In the middle of this binding site a tyrosine stands up from a helix, offering a flat aromatic ring to pack on and a hydroxyl to hydrogen-bond with. It belongs to the RNA polymerase sigma-70 region 2 domain-containing protein of Flavivirga rizhaonensis, a family whose members help bacterial RNA polymerase find its promoters. The binder is an antibody Fv, a heavy and a light variable domain.

Target: MNNKIFSNKELMERVKRSDHKAYKLLYERLWESLYIKAFSMLGDKDLAKDVIQDIWISLWEGRSEIKNDNIEGYLMNAVRFKVYNEFRNLKYQNYLLS

Starting binder: VH: EVQLVESGGGLVKPGGSLRLSCAASGFTFDNSFMSWVRQTPEKRLEWVATILEIEDLKYFPDSVQGRFTISRDNAKNSLYLQMNSLRAEDTAVYYCARVDWDGNIGSFDSWGQGTTVTVSS VL: DIVMTQTPLSLSVTPGQPASISCKSSQSLLPFLGISFLNWYLQKPGQSPQLLIYLASKRFSGVPDRFSGSGSGTDFTLKISRVEAEDVGVYYCLQLLGLRATFGGGTKVEIK

Co-folded model of the target and the binder:
């Protein structure tokens, strides 16, 4: 209930100030949609899980450097780019083995 | 309004080549994933190719792998399908389609009108 | 590879009556967070396919609520609660996952 009071923008401002409760709440709101997006592209739930874990770790570690007002869009872009890197890694590995 | 307009279809002999184009408008094309889907004379739908928003990430079924190439020109809002070593079984109506757009996860939410390719002697 | 099998191949429906179309996959479309990547499309005569349902049960924007999708695992169903004349055409199920797509064979719906 109380998590519906704050916008994602407000939560991210608190996250920039190292608010762990705001980070957990933002995660709880967004992780499923990000995971579904990663899985829809990769077709592999373990790779998608790794992508999502990396994104949330990176968000926390780089929180003070993020300037995007739209955290939802920022994280969706991060999913796409992480998945692109997964695809490039898989192509490179397949090339080396062939 | 989202519009996808295919062109370049026609009659070609087996072993020949043909290049299809799809002109896109009404959305941010360079943020899109795009596919070609074909419909055979028997009315079966078959996926043919997918390209992500960046050129180097492309996917094909085994039936066309090595014969077809998908490409895009984001400056021209255009999608292309280069078809080589054409076979009779490639005869179909070819649609371009937008994939996985926005909240429409795992779907083709917009389709063009199609362009007809006929491969026969 | 997954094979999608639709039944029936064709269906004649009296206007205003319900219709039901089945799509079965050769392998379980295991739910991911309670979601199956299964679509339903309608191709009206002379038109390209149009999206009706995605994620097994979500209606696409502008699709009337007389269309509903259900199912999980291997068995999926599209229901039309009251068939109208504009609903005639060929219905296709589809799995689209990993940016690869597999279509069912189609079900032709006609008004009798």
């Amino acid at each position: 209930m109380n998590n519906k009071i704050f916008s994602n923008k407000e939560l991210m401002e608190r996250v920039k100030r190292s608010d762990h409760k705001a980070y957990k709440l933002l995660y709880e709101r967004l992780w499923e949609s990000l995971y579904i997006k990663a899985f829809s592209m990769l077709g592999d739930k373990d790779l998608a899980k790794d992508v999502i874990q990396d994104i949330w770790i990176s968000l926390w570690e780089g929180r003070s450097e993020i300037k995007n007002d739209n955290i939802e869009g920022y994280l969706m872009n991060a999913v796409r780019f992480k998945v692109y890197n997964e695809f490039r890694n898989l192509k490179y590995q397949n090339y080396l083995l062939s | 309004e989202v519009q996808l307009v295919e062109s370049g279809g026609g009659l070609v002999k087996p072993g020949g080549s043909l290049r299809l184009s799809c002109a896109a408008s009404g959305f941010t094309f360079d943020n899109s994933f795009m596919s070609w889907v074909r419909q055979t004379p028997e009315k079966r739908l078959e996926w043919v190719a997918t390209i992500l928003e960046i050129e180097d990430l492309k996917y094909f079924p085994d039936s066309v792998q090595g014969r077809f190439t998908i490409s895009r020109d984001n400056a021209k809002n255009s999608l292309y399908l280069q078809m080589n070593s054409l076979r009779a079984e490639d005869t179909a109506v070819y649609y371009c389609a937008r994939v996985d757009w926005d909240g429409n996860i795992g779907s083709f939410d917009s389709w063009g009108q199609g362009t007809t390719v006929t491969v026969s002697s | 590879d997954i094979v999608m099998t639709q039944t029936p191949l064709s269906l004649s429906v009296t206007p205003g009556q319900p219709a039901s179309i089945s799509c079965k996959s050769s392998q379980s479309l295991l739910p991911f967070l309670g979601i199956s990547f299964l679509n339903w499309y309608l191709q009206k005569p002379g038109q390209s396919p149009q999206l009706l349902i995605y994620l097994a049960s979500k209606r696409f924007s502008g699709v009337p609520d007389r269309f509903s999708g259900s199912g999980s695992g291997t068995d999926f169903t599209l229901k039309i609660s009251r068939v109208e004349a504009e609903d005639v055409g060929v219905y296709y199920c589809l799995q689209l996952l990993g940016l690869r797509a597999t279509f069912g064979g189609g079900t032709k719906v006609e008004i009798k």

Everything here about structure or binding is a computational prediction; nothing has been measured.

Binder residues carry the prefix H: or L:, and residues without a prefix are the target's. Numbers run sequentially along each chain shown, not by an antibody scheme. The tyrosine is Y84. In the starting model H:L52, H:E53, H:I54 and H:L57 from CDR-H2 gather on it, while H:E53 and H:D56 pair with R80 and R88. H:D100 in CDR-H3 pairs with K37. The light chain covers the greasier side: CDR-L1 lies over W31, Y35, I36 and F39, and CDR-L3 sits by F39, S40 and G43. Each mutant below is compared with the parent, the best design so far.

Does L:G98D+L:L99E, side by side in CDR-L3, give this binder better predicted affinity for the target than the parent has?

Result: No, much poorer predicted affinity, so the parent stays. In the parent, L:G98 makes a backbone-to-backbone hydrogen bond with S40, and L:L99 only grazes S40 and M41. The mutant has no trustworthy modelled placement, so its new contacts can't be read. A plausible reason is that two acids bring charge to a tight, mostly uncharged spot.

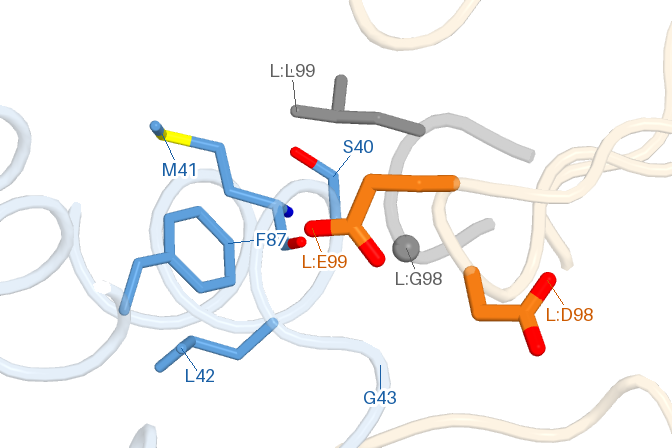
L:G98D and L:L99E laid onto the earlier design's pose near S40, M41 and F87, with old side chains gray, new ones orange and target residues blue. These views use one predicted model apiece and draw its polar contacts as dashes; only those that persist from model to model count as bonds in the text.

I'm tempted to drop H:E53D+L:L33G from the panel, one mutation in CDR-H2 and one in CDR-L1. Would that mean missing a better binder?

Result: No, drop it; predicted binding declines. The parent's H:E53 forms a salt bridge with R80 and a hydrogen bond to Y84, while L:L33 packs against W31, E32, Y35 and I36. The mutant's pose is too uncertain to show what replaces them. Glycine has no side chain to cover that greasy patch, and aspartate is shorter than glutamate; either could be responsible.

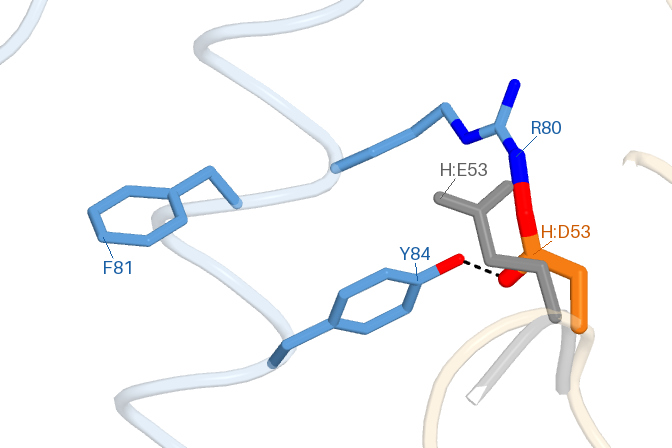
H:E53D beside R80, F81 and Y84.

Can you tell me whether H:I54P+H:W101H, in CDR-H2 and CDR-H3, improves or worsens binding to the target?

Result: It is predicted to improve it, and this mutant becomes the new parent. H:P54 still packs on Y84, as H:I54 did. H:W101 had no steady partner, whereas H:H101 hydrogen-bonds to K37, with a second bond from its own backbone. The salt bridge to K37 passes from H:D100 to H:D102, and L:L99 now reaches F87. The new polar contacts with K37 probably help, but the pair was tried together, so proline may share the credit.

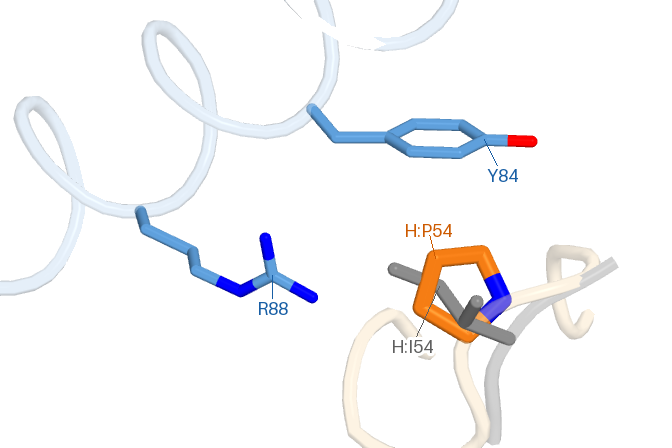
H:I54P beside Y84 and R88.

Were the binder to carry H:E53D+H:H101W, shortening the CDR-H2 acid and restoring tryptophan in CDR-H3, how would it fare against the target relative to the parent?

Result: Likely worse than the parent, which stays. H:D53 keeps the modelled salt bridge with R80 and both contacts with Y84. H:W101 packs on M41 but gives up both hydrogen bonds to K37. Losing those polar contacts is the likelier reason, though aspartate isn't cleared.

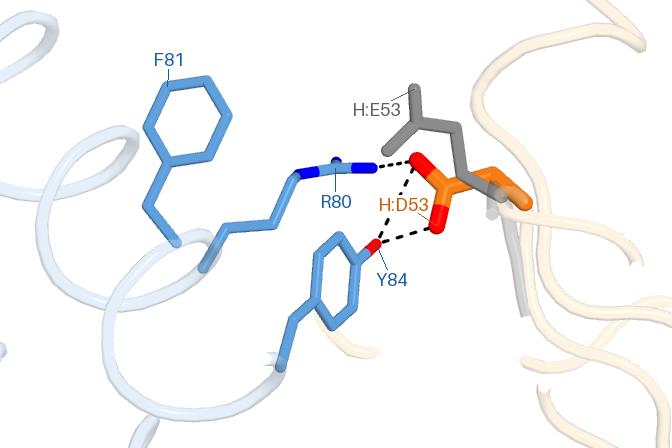
H:E53D beside R80, F81 and Y84.

Does L:F32Y+L:L99M, one mutation in CDR-L1 and one in CDR-L3, leave binding intact?

Result: Yes, essentially untouched by prediction, and the parent stays. L:Y32 keeps its packing on Y35 and adds W31. L:M99 holds M41 but lets go of F87. Both swaps are conservative, one aromatic for another and one flexible greasy chain for another, which fits a neutral outcome.

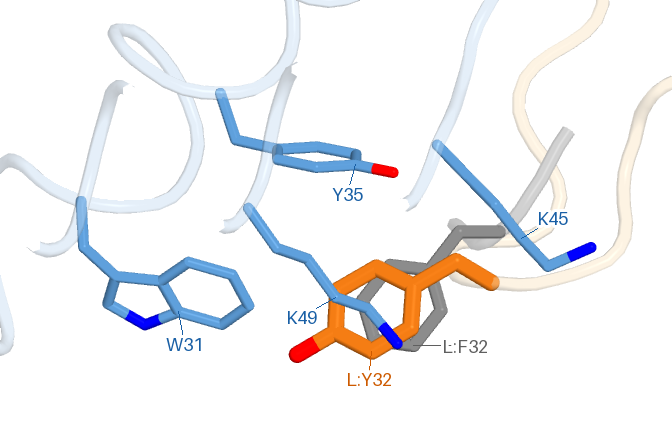
L:F32Y beside W31, Y35, K45 and K49.

Does L:P31N+L:F37Y, both in CDR-L1, give better predicted affinity than the parent has?

Result: No, far poorer predicted affinity; the parent stays. There, L:P31 packs on F39, and L:F37 packs on I36, F39 and S40. In the mutant L:N31 has no steady partner and L:Y37 lies against R88, because the whole binder is modelled in a different pose. Both mutations add polarity where the parent is greasy, which may be why the original placement is lost.

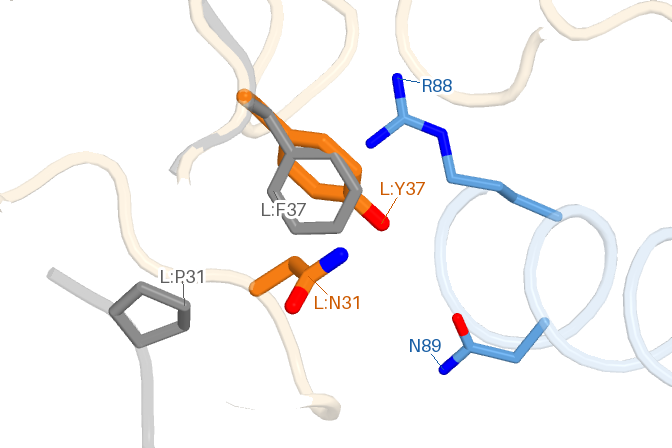
L:F37Y and L:P31N near R88 and N89, with the old binder laid onto the new pose.

I'm tempted to drop H:L52I+L:L97I, in CDR-H2 and CDR-L3, from the panel. Would that mean missing a better binder?

Result: No, drop it; binding is predicted to fall sharply. H:L52 packs on both Y84 and F87, but H:I52 keeps only F87. L:I97 stays on F39 and G43 while losing S40. Nearby, H:F33 leaves R80 and Y84, and H:E53 loses its hydrogen bond to Y84. Isoleucine's different shape may disturb the fit around Y84, though this pair alone can't settle which mutation matters.

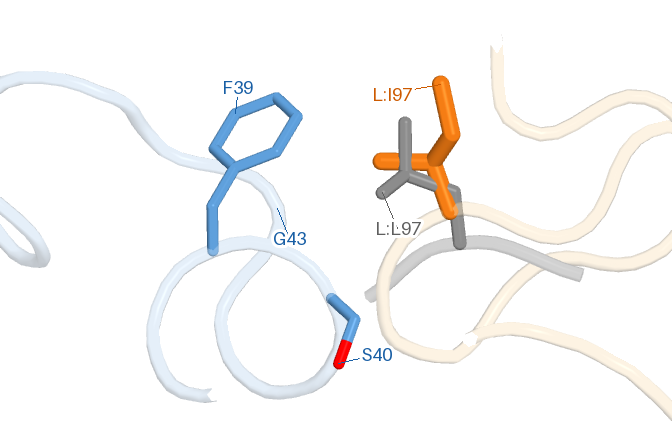
L:L97I beside F39, S40 and G43.

Can you tell me whether H:P54V+L:F32L, in CDR-H2 and CDR-L1, improves or worsens binding to the target?

Result: The prediction is that it worsens it, so the parent stays. Both new residues keep their old neighbors: H:V54 packs on Y84 and L:L32 on Y35. The only listed loss is L:L99's packing on M41. Leucine does give up an aromatic ring beside Y35, but the contacts don't really explain the drop.

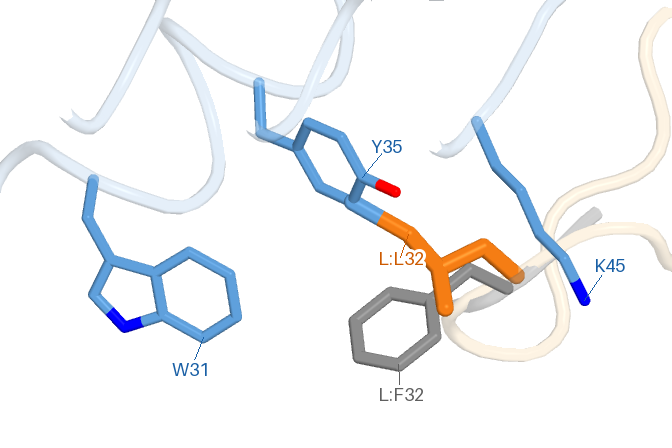
L:F32L beside W31, Y35 and K45.

Were the binder to carry H:P54G+L:P31N, replacing a proline in CDR-H2 and another in CDR-L1, how would it fare relative to the parent?

Result: Likely far worse than the parent, which is kept. The parent's prolines pack on Y84 and F39 respectively. No dependable pose comes back for the mutant, so the damage can't be traced. Both mutations remove a rigid, greasy residue, and looser loops are a reasonable suspicion.

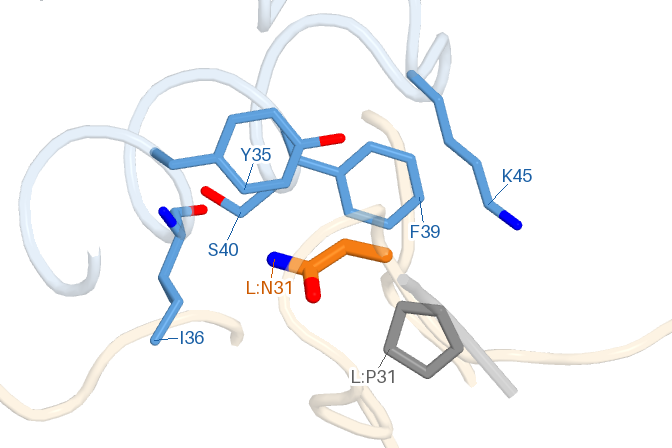
L:P31N laid onto the earlier design's pose near Y35, I36, F39, S40 and K45.

Does H:Y59R+L:L97I, at the end of CDR-H2 and in CDR-L3, leave binding intact?

Result: Yes, and it is predicted to improve it; this mutant becomes the new parent. Yet the contacts hardly advertise a gain. H:R59 only skims M41 and F87, much as H:Y59 skimmed F87. L:I97 keeps F39 and G43 but not S40, while H:F33 loses R80 and L:L99 loses F87. The contacts don't explain the improvement, and neither mutation can claim it alone.

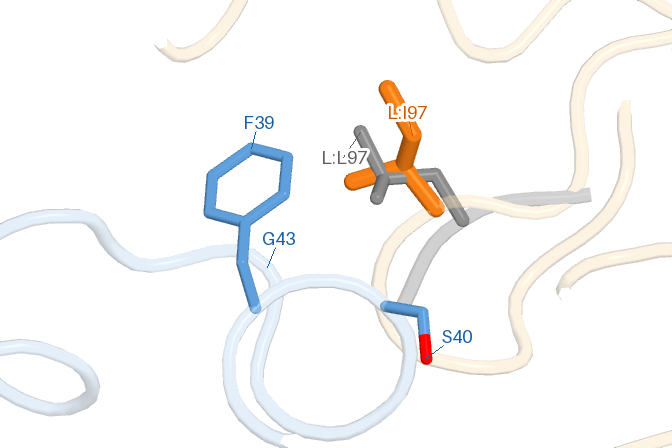
L:L97I beside F39, S40 and G43.

Does H:D56A+L:F32L, in CDR-H2 and CDR-L1, give better predicted affinity than the parent has?

Result: No, far poorer predicted affinity; the parent stays. H:D56 forms a salt bridge with R88 and a hydrogen bond from its backbone to K91; H:A56 merely brushes K91. L:F32's packing on W31 and Y35 also fades to a light touch. Alanine has no charge to offer R88, which is probably a large part of the loss, though L:F32L may add to it.

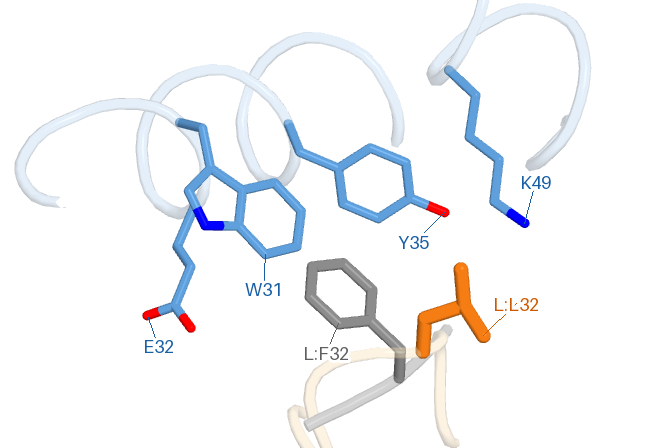
L:F32L beside W31, E32, Y35 and K49.

I'm tempted to drop H:L52F+L:I97V, in CDR-H2 and CDR-L3, from the panel. Would that mean missing a better binder?

Result: No, drop it; predicted binding declines steeply. H:F52 holds F87 but loses Y84, the same loss seen with isoleucine here. L:V97 keeps F39 and loses G43, and L:L99 comes off M41. Phenylalanine is bulkier than leucine and may fit poorly between the two rings, but valine's smaller size could also contribute.

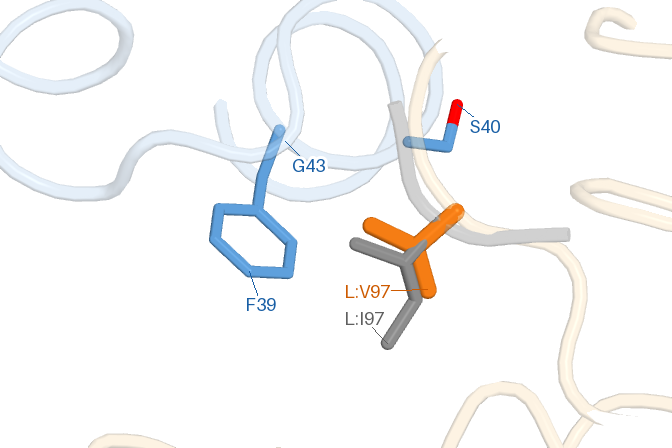
L:I97V beside F39, S40 and G43.

Can you tell me whether L:L33K+L:I97L, in CDR-L1 and CDR-L3, improves or worsens binding to the target?

Result: Neither; it looks neutral by prediction, and the parent stays. That is surprising, since L:K33 loses steady contact with W31 and E32, and L:L97 keeps F39 but not G43. Packing by H:L57 on F87 and L:L99 on M41 goes too. The contacts don't explain why so little changes, and one mutation could be offsetting the other.

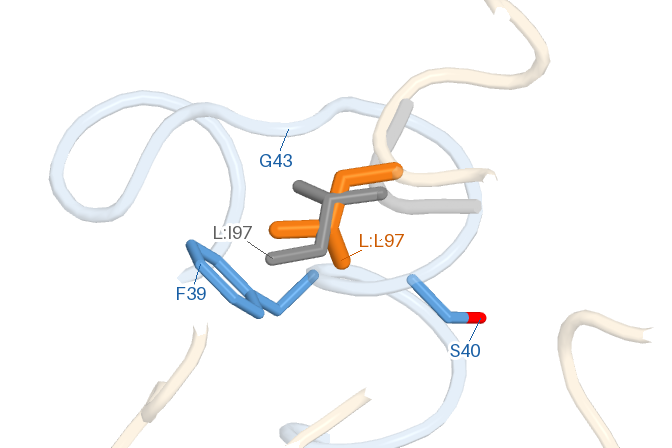
L:I97L beside F39, S40 and G43.

Were the binder to carry L:F32Y+L:G98T, in CDR-L1 and CDR-L3, how would it fare relative to the parent?

Result: Likely far worse than the parent, which stays. L:F32 packs on W31 and Y35, and L:G98 holds its backbone hydrogen bond with S40; the mutant's own contacts can't be modelled with confidence. L:F32Y was neutral in an earlier pair, so L:G98T is the stronger suspect. Threonine adds a side chain where glycine has none, perhaps crowding the close approach to S40.

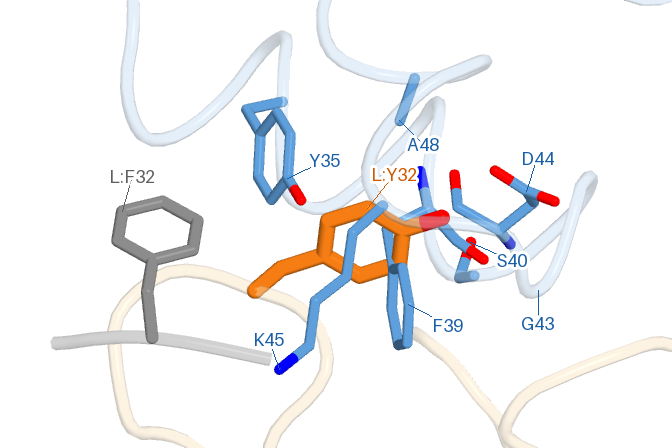
L:F32Y laid onto the earlier design's pose near Y35, F39, K45 and A48.

Does L:L33A+L:F37W, both in CDR-L1, leave binding intact?

Result: No, it is predicted to impair binding, and the parent stays. L:A33 is left with a faint touch on E32, where L:L33 packed on W31 and E32. L:W37 keeps I36 and S40 but loses F39. Farther off, H:H101 loses a hydrogen bond to K37 and H:I105 loses I36. One side chain is now smaller and the other larger, so a poorer fit is likely, with the blame unassigned.

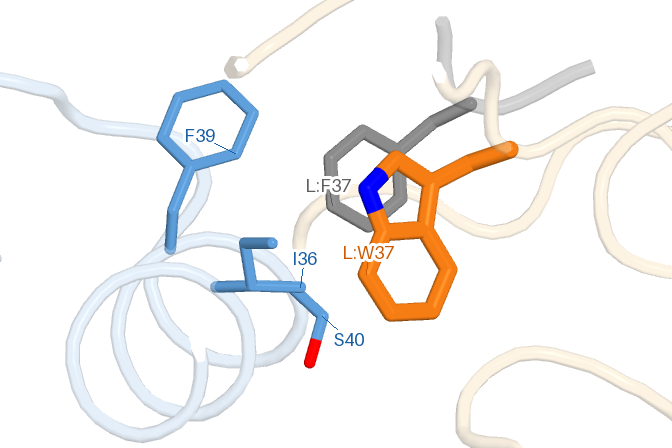
L:F37W beside I36, F39 and S40.

Does L:P31H+L:L99K, in CDR-L1 and CDR-L3, give better predicted affinity than the parent has?

Result: No, far poorer predicted affinity; the parent is kept. Locally little moves: L:H31 still packs on F39 and L:K99 on M41. The losses are at K37, where H:H101's hydrogen bonds and H:D102's salt bridge all vanish. Lysine brings positive charge to a target surface already rich in it, so repulsion is a fair guess, though histidine isn't excluded.

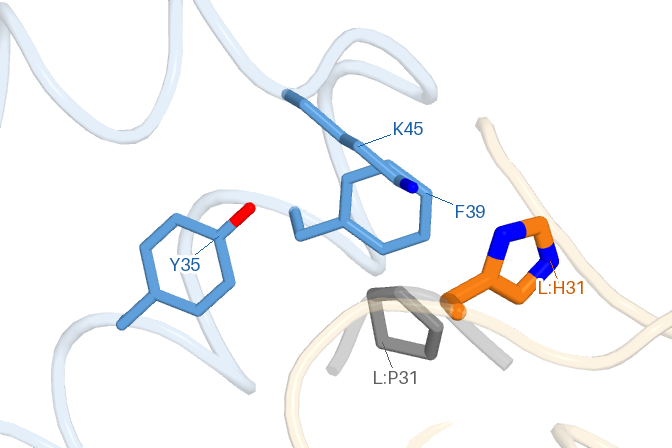
L:P31H beside Y35, F39 and K45.

I'm tempted to drop H:I105V+L:L99I, in CDR-H3 and CDR-L3, from the panel. Would that mean missing a better binder?

Result: No, drop it; the predicted decline is large. H:V105 still packs on I36 but no longer on K37, and H:H101 loses a hydrogen bond to K37. L:I99 keeps M41 and even gains F87. Valine is smaller than isoleucine, which may weaken the packing, but such modest contact changes don't account for so large a fall.

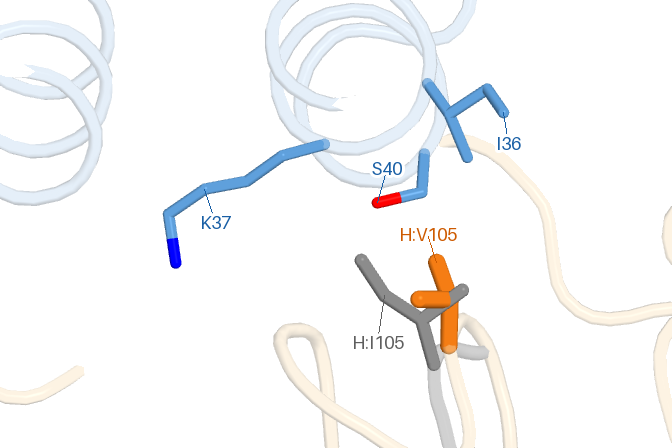
H:I105V beside I36, K37 and S40.

Can you tell me whether H:F33L+H:E53G, in CDR-H1 and CDR-H2, improves or worsens binding to the target?

Result: It is predicted to worsen it greatly, so the parent stays. H:F33 packs on M41 and Y84, but H:L33 only grazes M41. H:G53 has no steady partner, so the salt bridge with R80 and the contacts with Y84 are gone. Glycine can't supply the missing charge, a likely major cause, while losing the aromatic ring at H:33 may add to it.

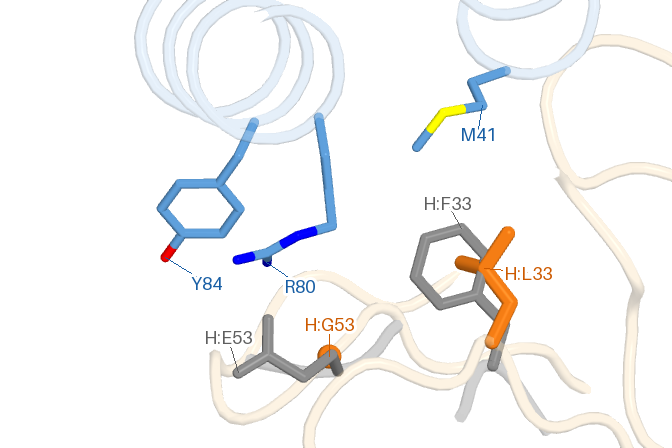
H:F33L and H:E53G beside M41, R80 and Y84.

The best design overall therefore carries H:I54P, H:W101H, H:Y59R and L:L97I. It is predicted to bind far better than the starting binder, with moderate confidence in its modelled interface.

Final binder: VH: EVQLVESGGGLVKPGGSLRLSCAASGFTFDNSFMSWVRQTPEKRLEWVATILEPEDLKRFPDSVQGRFTISRDNAKNSLYLQMNSLRAEDTAVYYCARVDHDGNIGSFDSWGQGTTVTVSS VL: DIVMTQTPLSLSVTPGQPASISCKSSQSLLPFLGISFLNWYLQKPGQSPQLLIYLASKRFSGVPDRFSGSGSGTDFTLKISRVEAEDVGVYYCLQLIGLRATFGGGTKVEIK

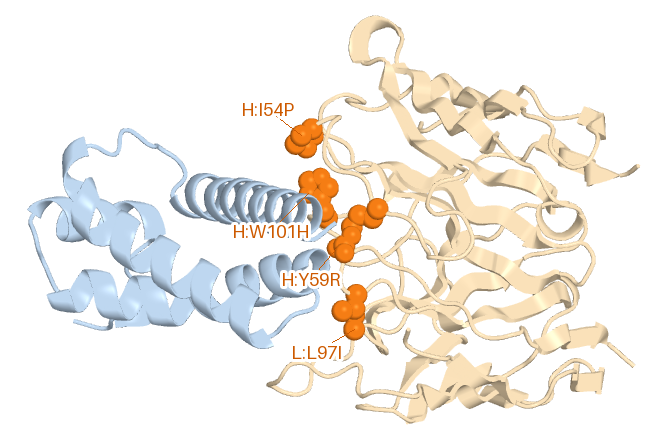
The whole final complex, target pale blue and binder pale orange, with the side chains that differ from the start shown as orange spheres.

What does this target want from a binder? Around Y84, the predictions favor leucine at H:52, where isoleucine and phenylalanine both came with large losses, and proline at H:54, where valine and glycine sat in weaker mutants. Phenylalanine at H:33 also looks worth keeping, though its one replacement was tried alongside H:E53G.

The target's basic residues call for acids: glutamate at H:53 for R80, aspartate at H:56 for R88, and aspartate at H:102 for K37. Aspartate at H:53 can keep the modelled contacts, yet both mutants carrying it fared worse, each with a partner that may share the blame. Histidine at H:101 adds polar contacts with K37, and isoleucine at H:105 is the safer choice beside it.

On the greasy side, favor proline at L:31 and phenylalanine at L:37. An aromatic residue suits L:32, where tyrosine was tolerated in one pair. L:33 is less clear: glycine and alanine appeared in weaker mutants, but lysine in a neutral one. L:97 accepts isoleucine or leucine. Keep glycine at L:98, beside S40, and an uncharged, flexible chain such as leucine or methionine at L:99.

Above all, avoid stripping acids that face arginine or lysine, putting charge at L:99, or adding a side chain at L:98. Most mutations were tested in pairs, so these are leanings to test one at a time, not settled rules.